Researcher: The target is small ribosomal subunit protein uS17c from Cyanidium caldarium: MSAKEIIGIVITKSLDKTAIVKTQSKSSHERYVKIIKKVKKYTVHDRENISRVGDKVIILQTRPLSKTKRWVIKSIL

The starting binder is a nanobody, with both chains numbered sequentially: DVQLQASGGGSVQAGGSLRLSCVASQNLSDRVTMGWYRQVPGSQRERVALIYKTNKNYAGSVEGRFTISRDNAKNSIYLQMNNLKPEDSAVYYCRAYYGRNYWGQGTQVTVSS

A model of the two together, with the target as the first chain:
Amino acid sequence: MSAKEIIGIVITKSLDKTAIVKTQSKSSHERYVKIIKKVKKYTVHDRENISRVGDKVIILQTRPLSKTKRWVIKSIL
Amino acid sequence: DVQLQASGGGSVQAGGSLRLSCVASQNLSDRVTMGWYRQVPGSQRERVALIYKTNKNYAGSVEGRFTISRDNAKNSIYLQMNNLKPEDSAVYYCRAYYGRNYWGQGTQVTVSS
């Protein structure tokens, strides 16, 4: 099973070595030319505190590092 | 392990230019985020510029004056610093995030008024 990667924006850095990352996706209906935004939030391990609020990042799914951290920062865009 | 060698620092008058270079000990490809940070004594290290593939990100205080670039053939990134100001004086560090942080040793930039 390959590791999942997601692009998002860091919105919170209040906890040490932890970032909250928001993603944004779109869906369209054929009959209603309308974009529906869907926002998901992820608790992401930032082991070296490399990210800051507003960063566009790639997060990578890993095995659980704690009961809430299943993602790590892979890259800052 | 990746080693980073930063160079190009020095002393200049306000309004002058410097070009920093950072050479990596191995090919890191353009999918490895690299960048420049700076630090004055008593402060936290401040992010100056990042590069990832063709994406470049700058601190607001340096945008329009500094340009980050990458030469993959030379395993290098650069920081062209134009119109330097006294507040740009700091030790500049390059960084690569490749599974973990790798930092170069600093290179001092001193801008006199």

What is the site like?

Modeller: It is mostly strands, spanning target G54 to L60 and V72 to I76, with loop residues including E48, I50 and L77. All structures and binding effects here are computed, not measured.

Researcher: The starting nanobody has no reliable placement, so its contacts are unknown. Up, down or flat: how does T33→D + Y97→H + R100→Y, in CDR1 and CDR3, affect binding?

Modeller: Down, by prediction. The placement stays uncertain, so no contact explains it.

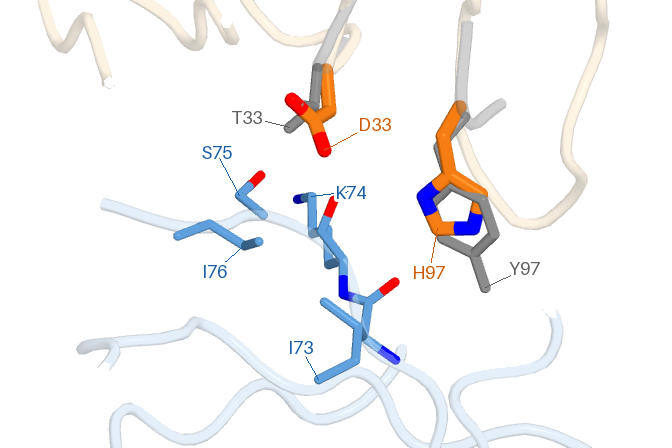
Y97→H and T33→D near target I73 to I76, with the old binder overlaid on the new pose, old side chains gray, new ones orange and target residues blue. The close-ups each come from a single predicted structure, whose polar contacts are dashed; the text goes by what most predictions agree on, which may be fewer bonds.

Researcher: From the start again, describe L50→F + Y52→H + R95→D, in CDR2 and CDR3.

Modeller: Decline, as predicted without any settled interface to suggest why.

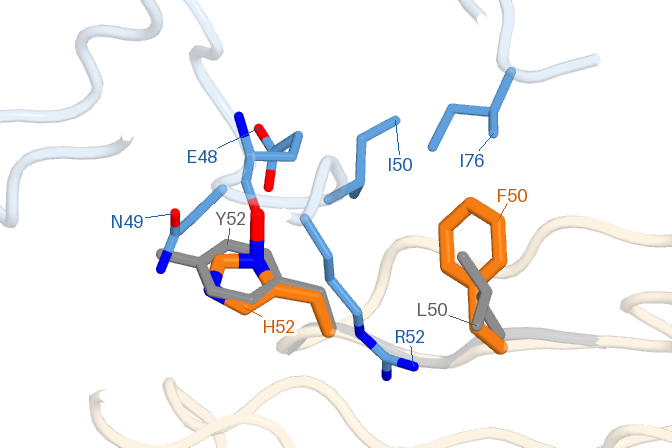
Y52→H and L50→F near target E48, I50 and R52, with the old binder overlaid on the new pose.

Researcher: What does Y52→W + N101→R, in the same loops, do to the interaction?

Modeller: It is predicted to loosen it, again without trustworthy contacts. The start remains the best design so far.

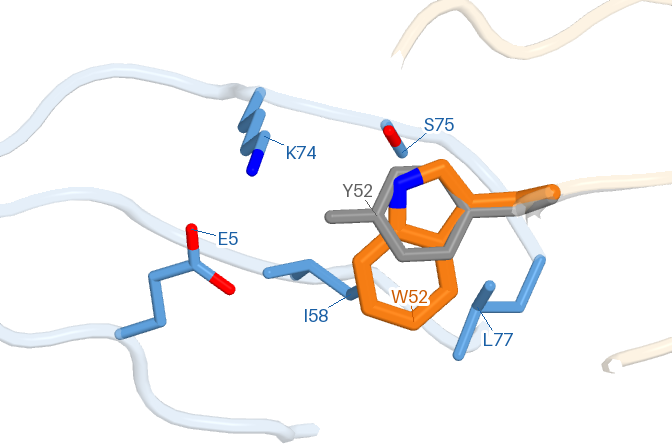
Y52→W near target I58, S75 and L77, with the old binder overlaid on the new pose.

Researcher: Is binding up, down or flat with R31→E + Y97→F + N101→S, in CDR1 and CDR3?

Modeller: Up, by prediction, and this variant is carried forward. The nanobody now sits in a defined position. Its E31 forms a salt bridge with target K74, and its backbone there hydrogen-bonds to S75. F97 rests against target I50, I73 and K74, while S101 hydrogen-bonds to target E48 through backbone and side chain. Charge pairing and hydrophobic packing plausibly help, but the replacements share the credit.

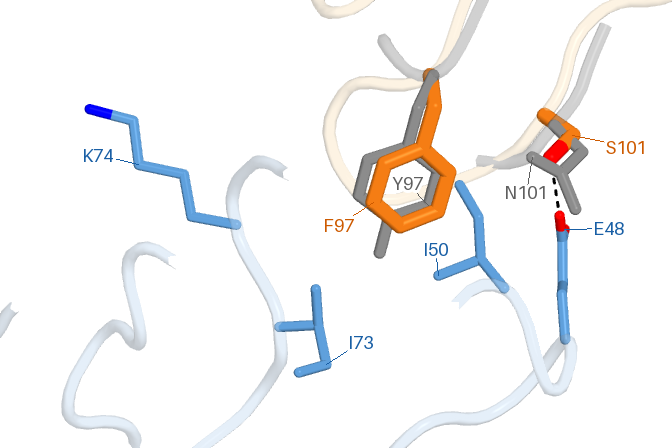
Y97→F and N101→S near target E48, I50, I73 and K74.

Researcher: In that design, CDR2's Y52 lies against target I58, S75, I76 and L77, and S101 bonds to target E48. A verdict on Y52→L + S101→N?

Modeller: Decline, and a large predicted one. The defined placement disappears, perhaps because leucine cannot cover what the ring does, though N101 may contribute.

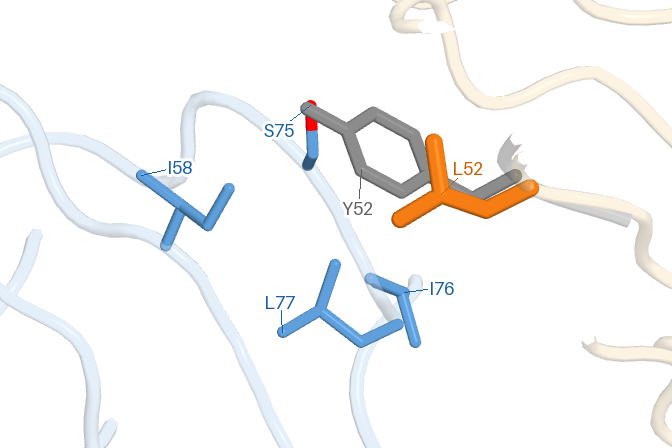
Y52→L near target I58, S75, I76 and L77.

Researcher: Binder E31 pairs with target K74, and F97 covers target I50, I73 and K74. What does E31→Y + F97→D do?

Modeller: It greatly loosens the modelled interaction, leaving no dependable pose. A carboxylate probably suits those isoleucines poorly, but the acid at 31 is lost too.

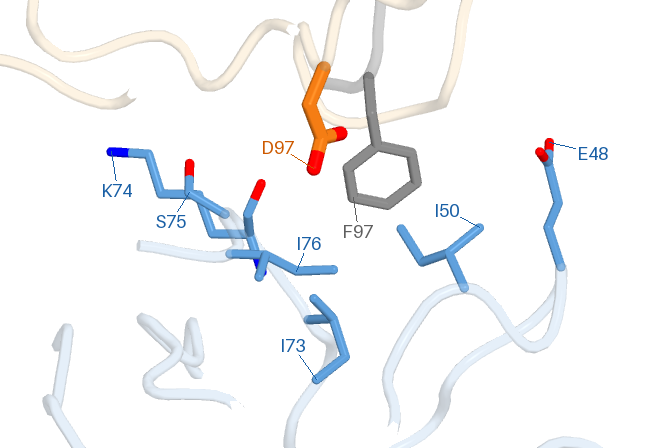
F97→D near target I50, I73 and K74.

Researcher: CDR2's N57 only grazes target L77, and the backbone of CDR3's G99 hydrogen-bonds to target R47. Up, down or flat for N57→R + G99→F?

Modeller: Sharply up in the prediction, making this the best design so far. R57 forms a salt bridge with target D55 and hydrogen-bonds to L77's backbone. F99 nestles against target L60, V72 and K74, pairing backbone to backbone with K74. Binder T33 and F97 gain packing on target I76 and S75 respectively, while Y52 leaves target I58. Added hydrophobic cover and polar anchoring could both matter.

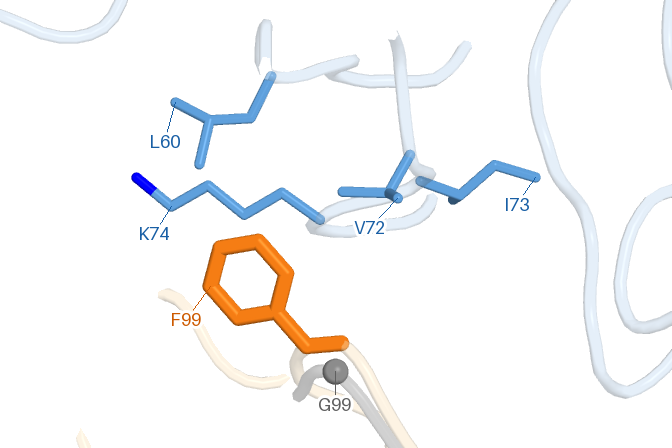
G99→F near target L60, V72, I73 and K74.

Researcher: In CDR3, Y98 leans on target K74 and S101 bonds to target E48. How would you sum up Y98→R + S101→N?

Modeller: A steep predicted decline. R98 hardly reaches K74, plausibly because like charges repel. N101 keeps the bonds to E48 and packs against it, while binder R95 loses its salt bridge there. Neither replacement can be singled out.

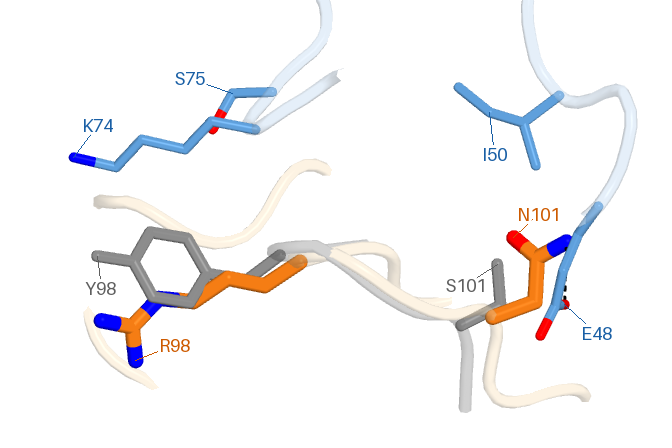
S101→N and Y98→R near target E48, I50 and K74.

Researcher: Binder E31 still pairs with target K74, and F97 touches target I50 and I73 to S75. What does E31→F + F97→Y do?

Modeller: It loosens the predicted interaction. F31 keeps the backbone bond to target S75 but loses the salt bridge. Y97 keeps the packing and adds a hydrogen bond to target I73's backbone. A bulky, uncharged ring at 31 may suit the lysine's surroundings less than an acid does.

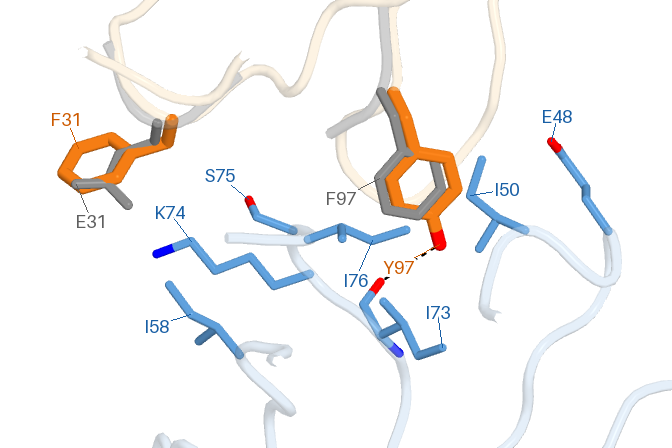
F97→Y and E31→F near target I50, I73, K74 and S75.

Researcher: Binder Y52 covers target S75 to L77, F97 the patch around target I50, and F99 target L60, V72 and K74. Which way does binding go with Y52→L + F97→P + F99→M?

Modeller: Far down, by prediction, with no reliable placement. Removing these rings together probably strips away packing, and proline may distort CDR3.

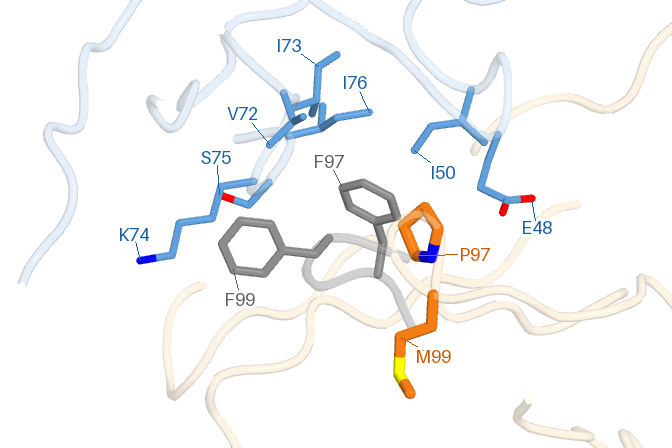
F97→P and F99→M near target I50, V72, I73 and K74.

Researcher: E31→P + Y52→Q + F97→W replaces the acid at target K74 and the rings on target L77 and I50. Your verdict?

Modeller: A large predicted decline. The pose becomes uncertain, so contacts cannot say why. Proline's rigidity, glutamine's polarity and tryptophan's bulk are all candidates.

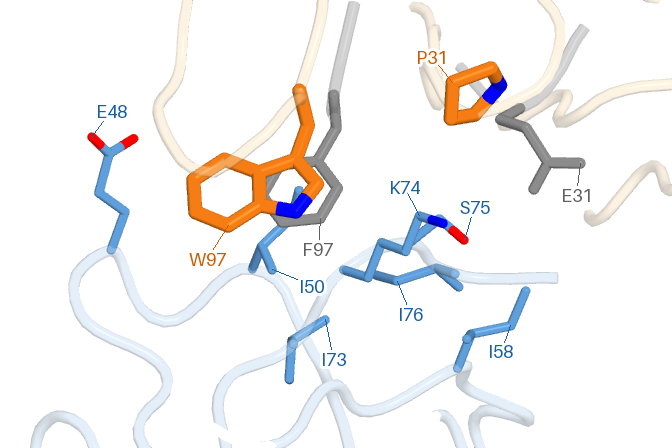
F97→W and E31→P near target I50, I73, K74 and S75.

Researcher: Binder E31, F97 and F99 all meet target K74. What does E31→D + F97→Y + F99→L do?

Modeller: Nothing notable; the predicted interaction holds, and the best design so far stands. D31 loses the salt bridge but keeps the bond to target S75. Y97 again packs and bonds to target I73's backbone. L99 misses target V72 but retains L60, K74 and the backbone pairing. Similar side chains seem tolerated together, and that salt bridge looks dispensable.

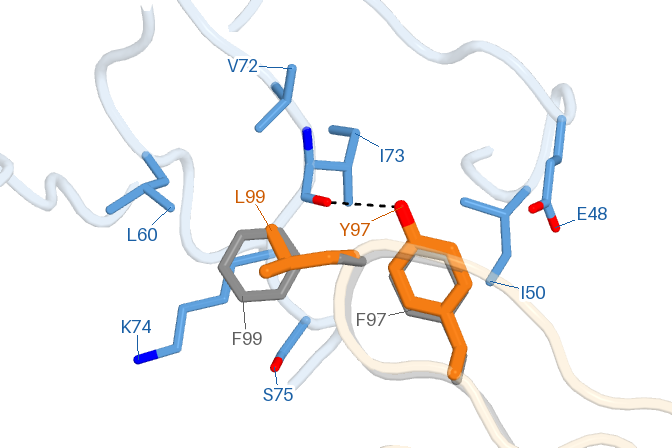
F97→Y and F99→L near target I50, L60, V72 and K74.

Researcher: Binder Y52 touches target S75 to L77, and S101 bonds to target E48. Up, down or flat for Y52→F + S101→V?

Modeller: Down, as computed. F52 loses target I76. V101 packs against target E48 and I50, but only its backbone still bonds to E48. Binder R95 lets go of both residues, and framework R47 loses its bond to target I50's backbone. Either missing hydroxyl could matter.

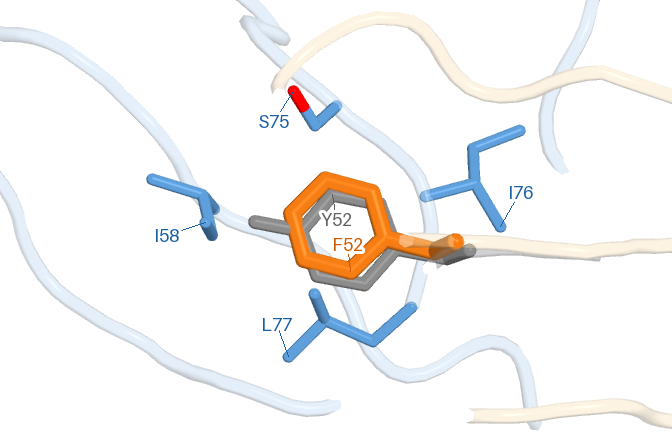
Y52→F near target I58, S75, I76 and L77.

Researcher: Binder R57 holds target D55 and L77, and Y98 rests on target K74. A verdict on R57→G + Y98→S?

Modeller: Decline, predicted to be large. G57 makes no lasting contact, S98 merely brushes K74, and binder F99 loses its backbone pairing. These small residues probably lack the reach to brace the loops.

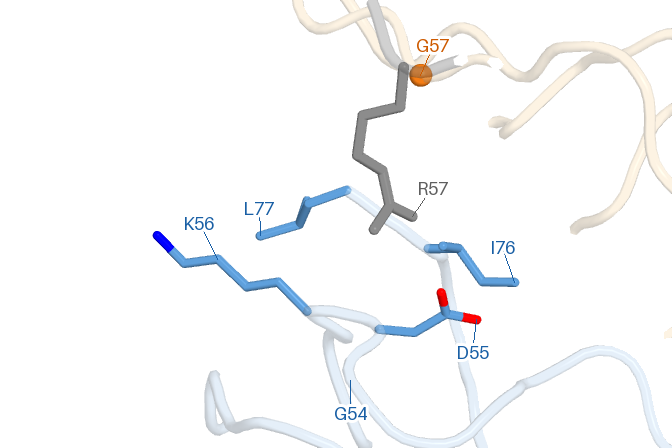
R57→G near target D55, K56 and L77.

Researcher: CDR1's V32 has no consistent contact, while CDR3's R95 pairs with target E48 and lies against I50. What does V32→T + R95→F do?

Modeller: It tightens the predicted interaction, and both replacements are kept. T32 still makes no steady contact, and F95 keeps I50 without the salt bridge. Binder E31 now packs against target K74, while Y52 loses target I76 and R57 its bridge to target D55. A ring may suit I50 better, though the contacts do not clearly explain the gain.

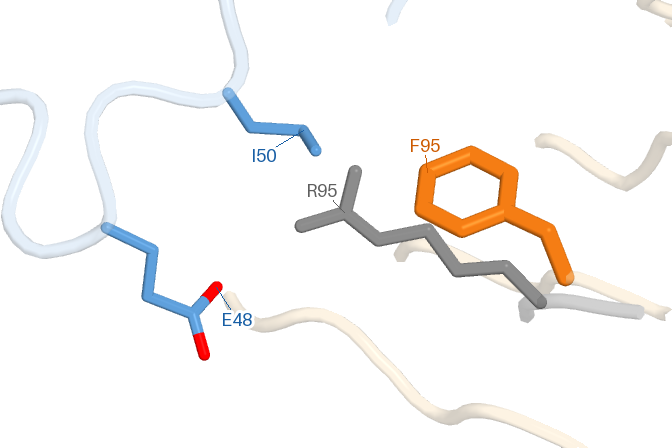
R95→F near target E48 and I50.

Researcher: Binder E31 now meets target K74 and S75, and F97 spans target I50 and I73 to S75. Up, down or flat for E31→D + F97→I?

Modeller: Far down, by prediction, although D31 keeps those contacts and forms a salt bridge with K74. I97 touches only target I50 and I76. Binder Y37 gains a bond to target I50's backbone, but S101 loses its bonds to target E48. Since aspartate is tolerated in an earlier combination, the missing ring is the likelier cause.

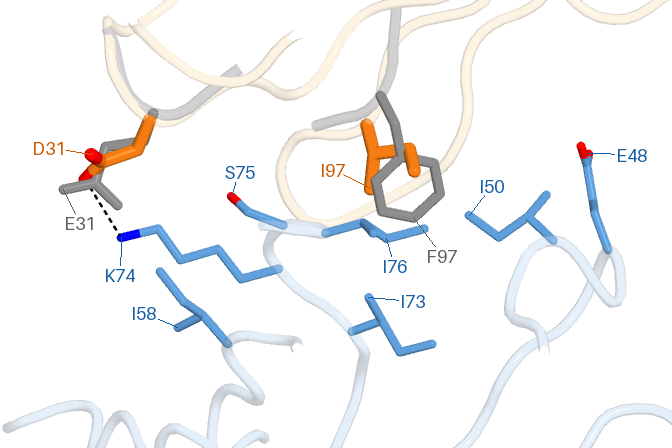
F97→I and E31→D near target E48, I50, K74 and I76.

Researcher: Which design is best overall?

Modeller: The one carrying R31→E + V32→T + N57→R + R95→F + Y97→F + G99→F + N101→S. It has a confidently modelled interface and is predicted to bind far better than the start: DVQLQASGGGSVQAGGSLRLSCVASQNLSDETTMGWYRQVPGSQRERVALIYKTNKRYAGSVEGRFTISRDNAKNSIYLQMNNLKPEDSAVYYCFAFYFRSYWGQGTQVTVSS

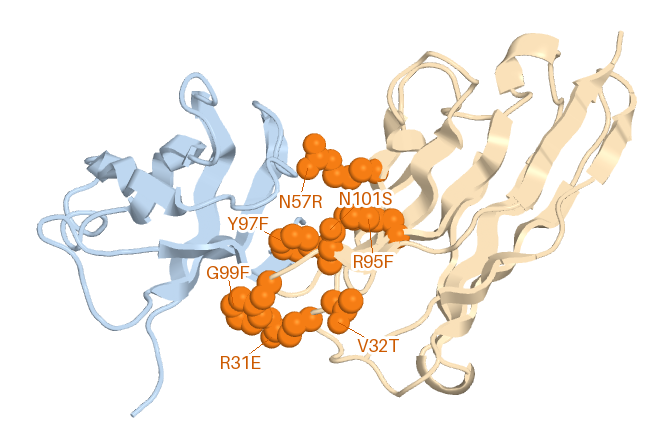
The final complex, with the target pale blue, the binder pale orange and side chains that differ from the start as orange spheres.

Researcher: What does this target want from a binder?

Modeller: The predictions favor an aromatic CDR3: F95 on target I50, F97 across target I50 and I73 to S75, Y98 on target K74, and F99 by target L60 and V72, its backbone paired with K74. Tyrosine at 97 and leucine at 99 seem tolerable. Around that core they favor an acid at 31 near target K74, tyrosine at 52 and arginine at 57 reaching target L77, and serine at 101 bonding to target E48.

Because replacements always come in groups, each preference is an inference. Packing and hydrogen bonds appear to matter more than any particular salt bridge. The predictions argue against losing the ring at 52, 97 or 98, putting positive charge beside target K74, or shrinking 57 to glycine.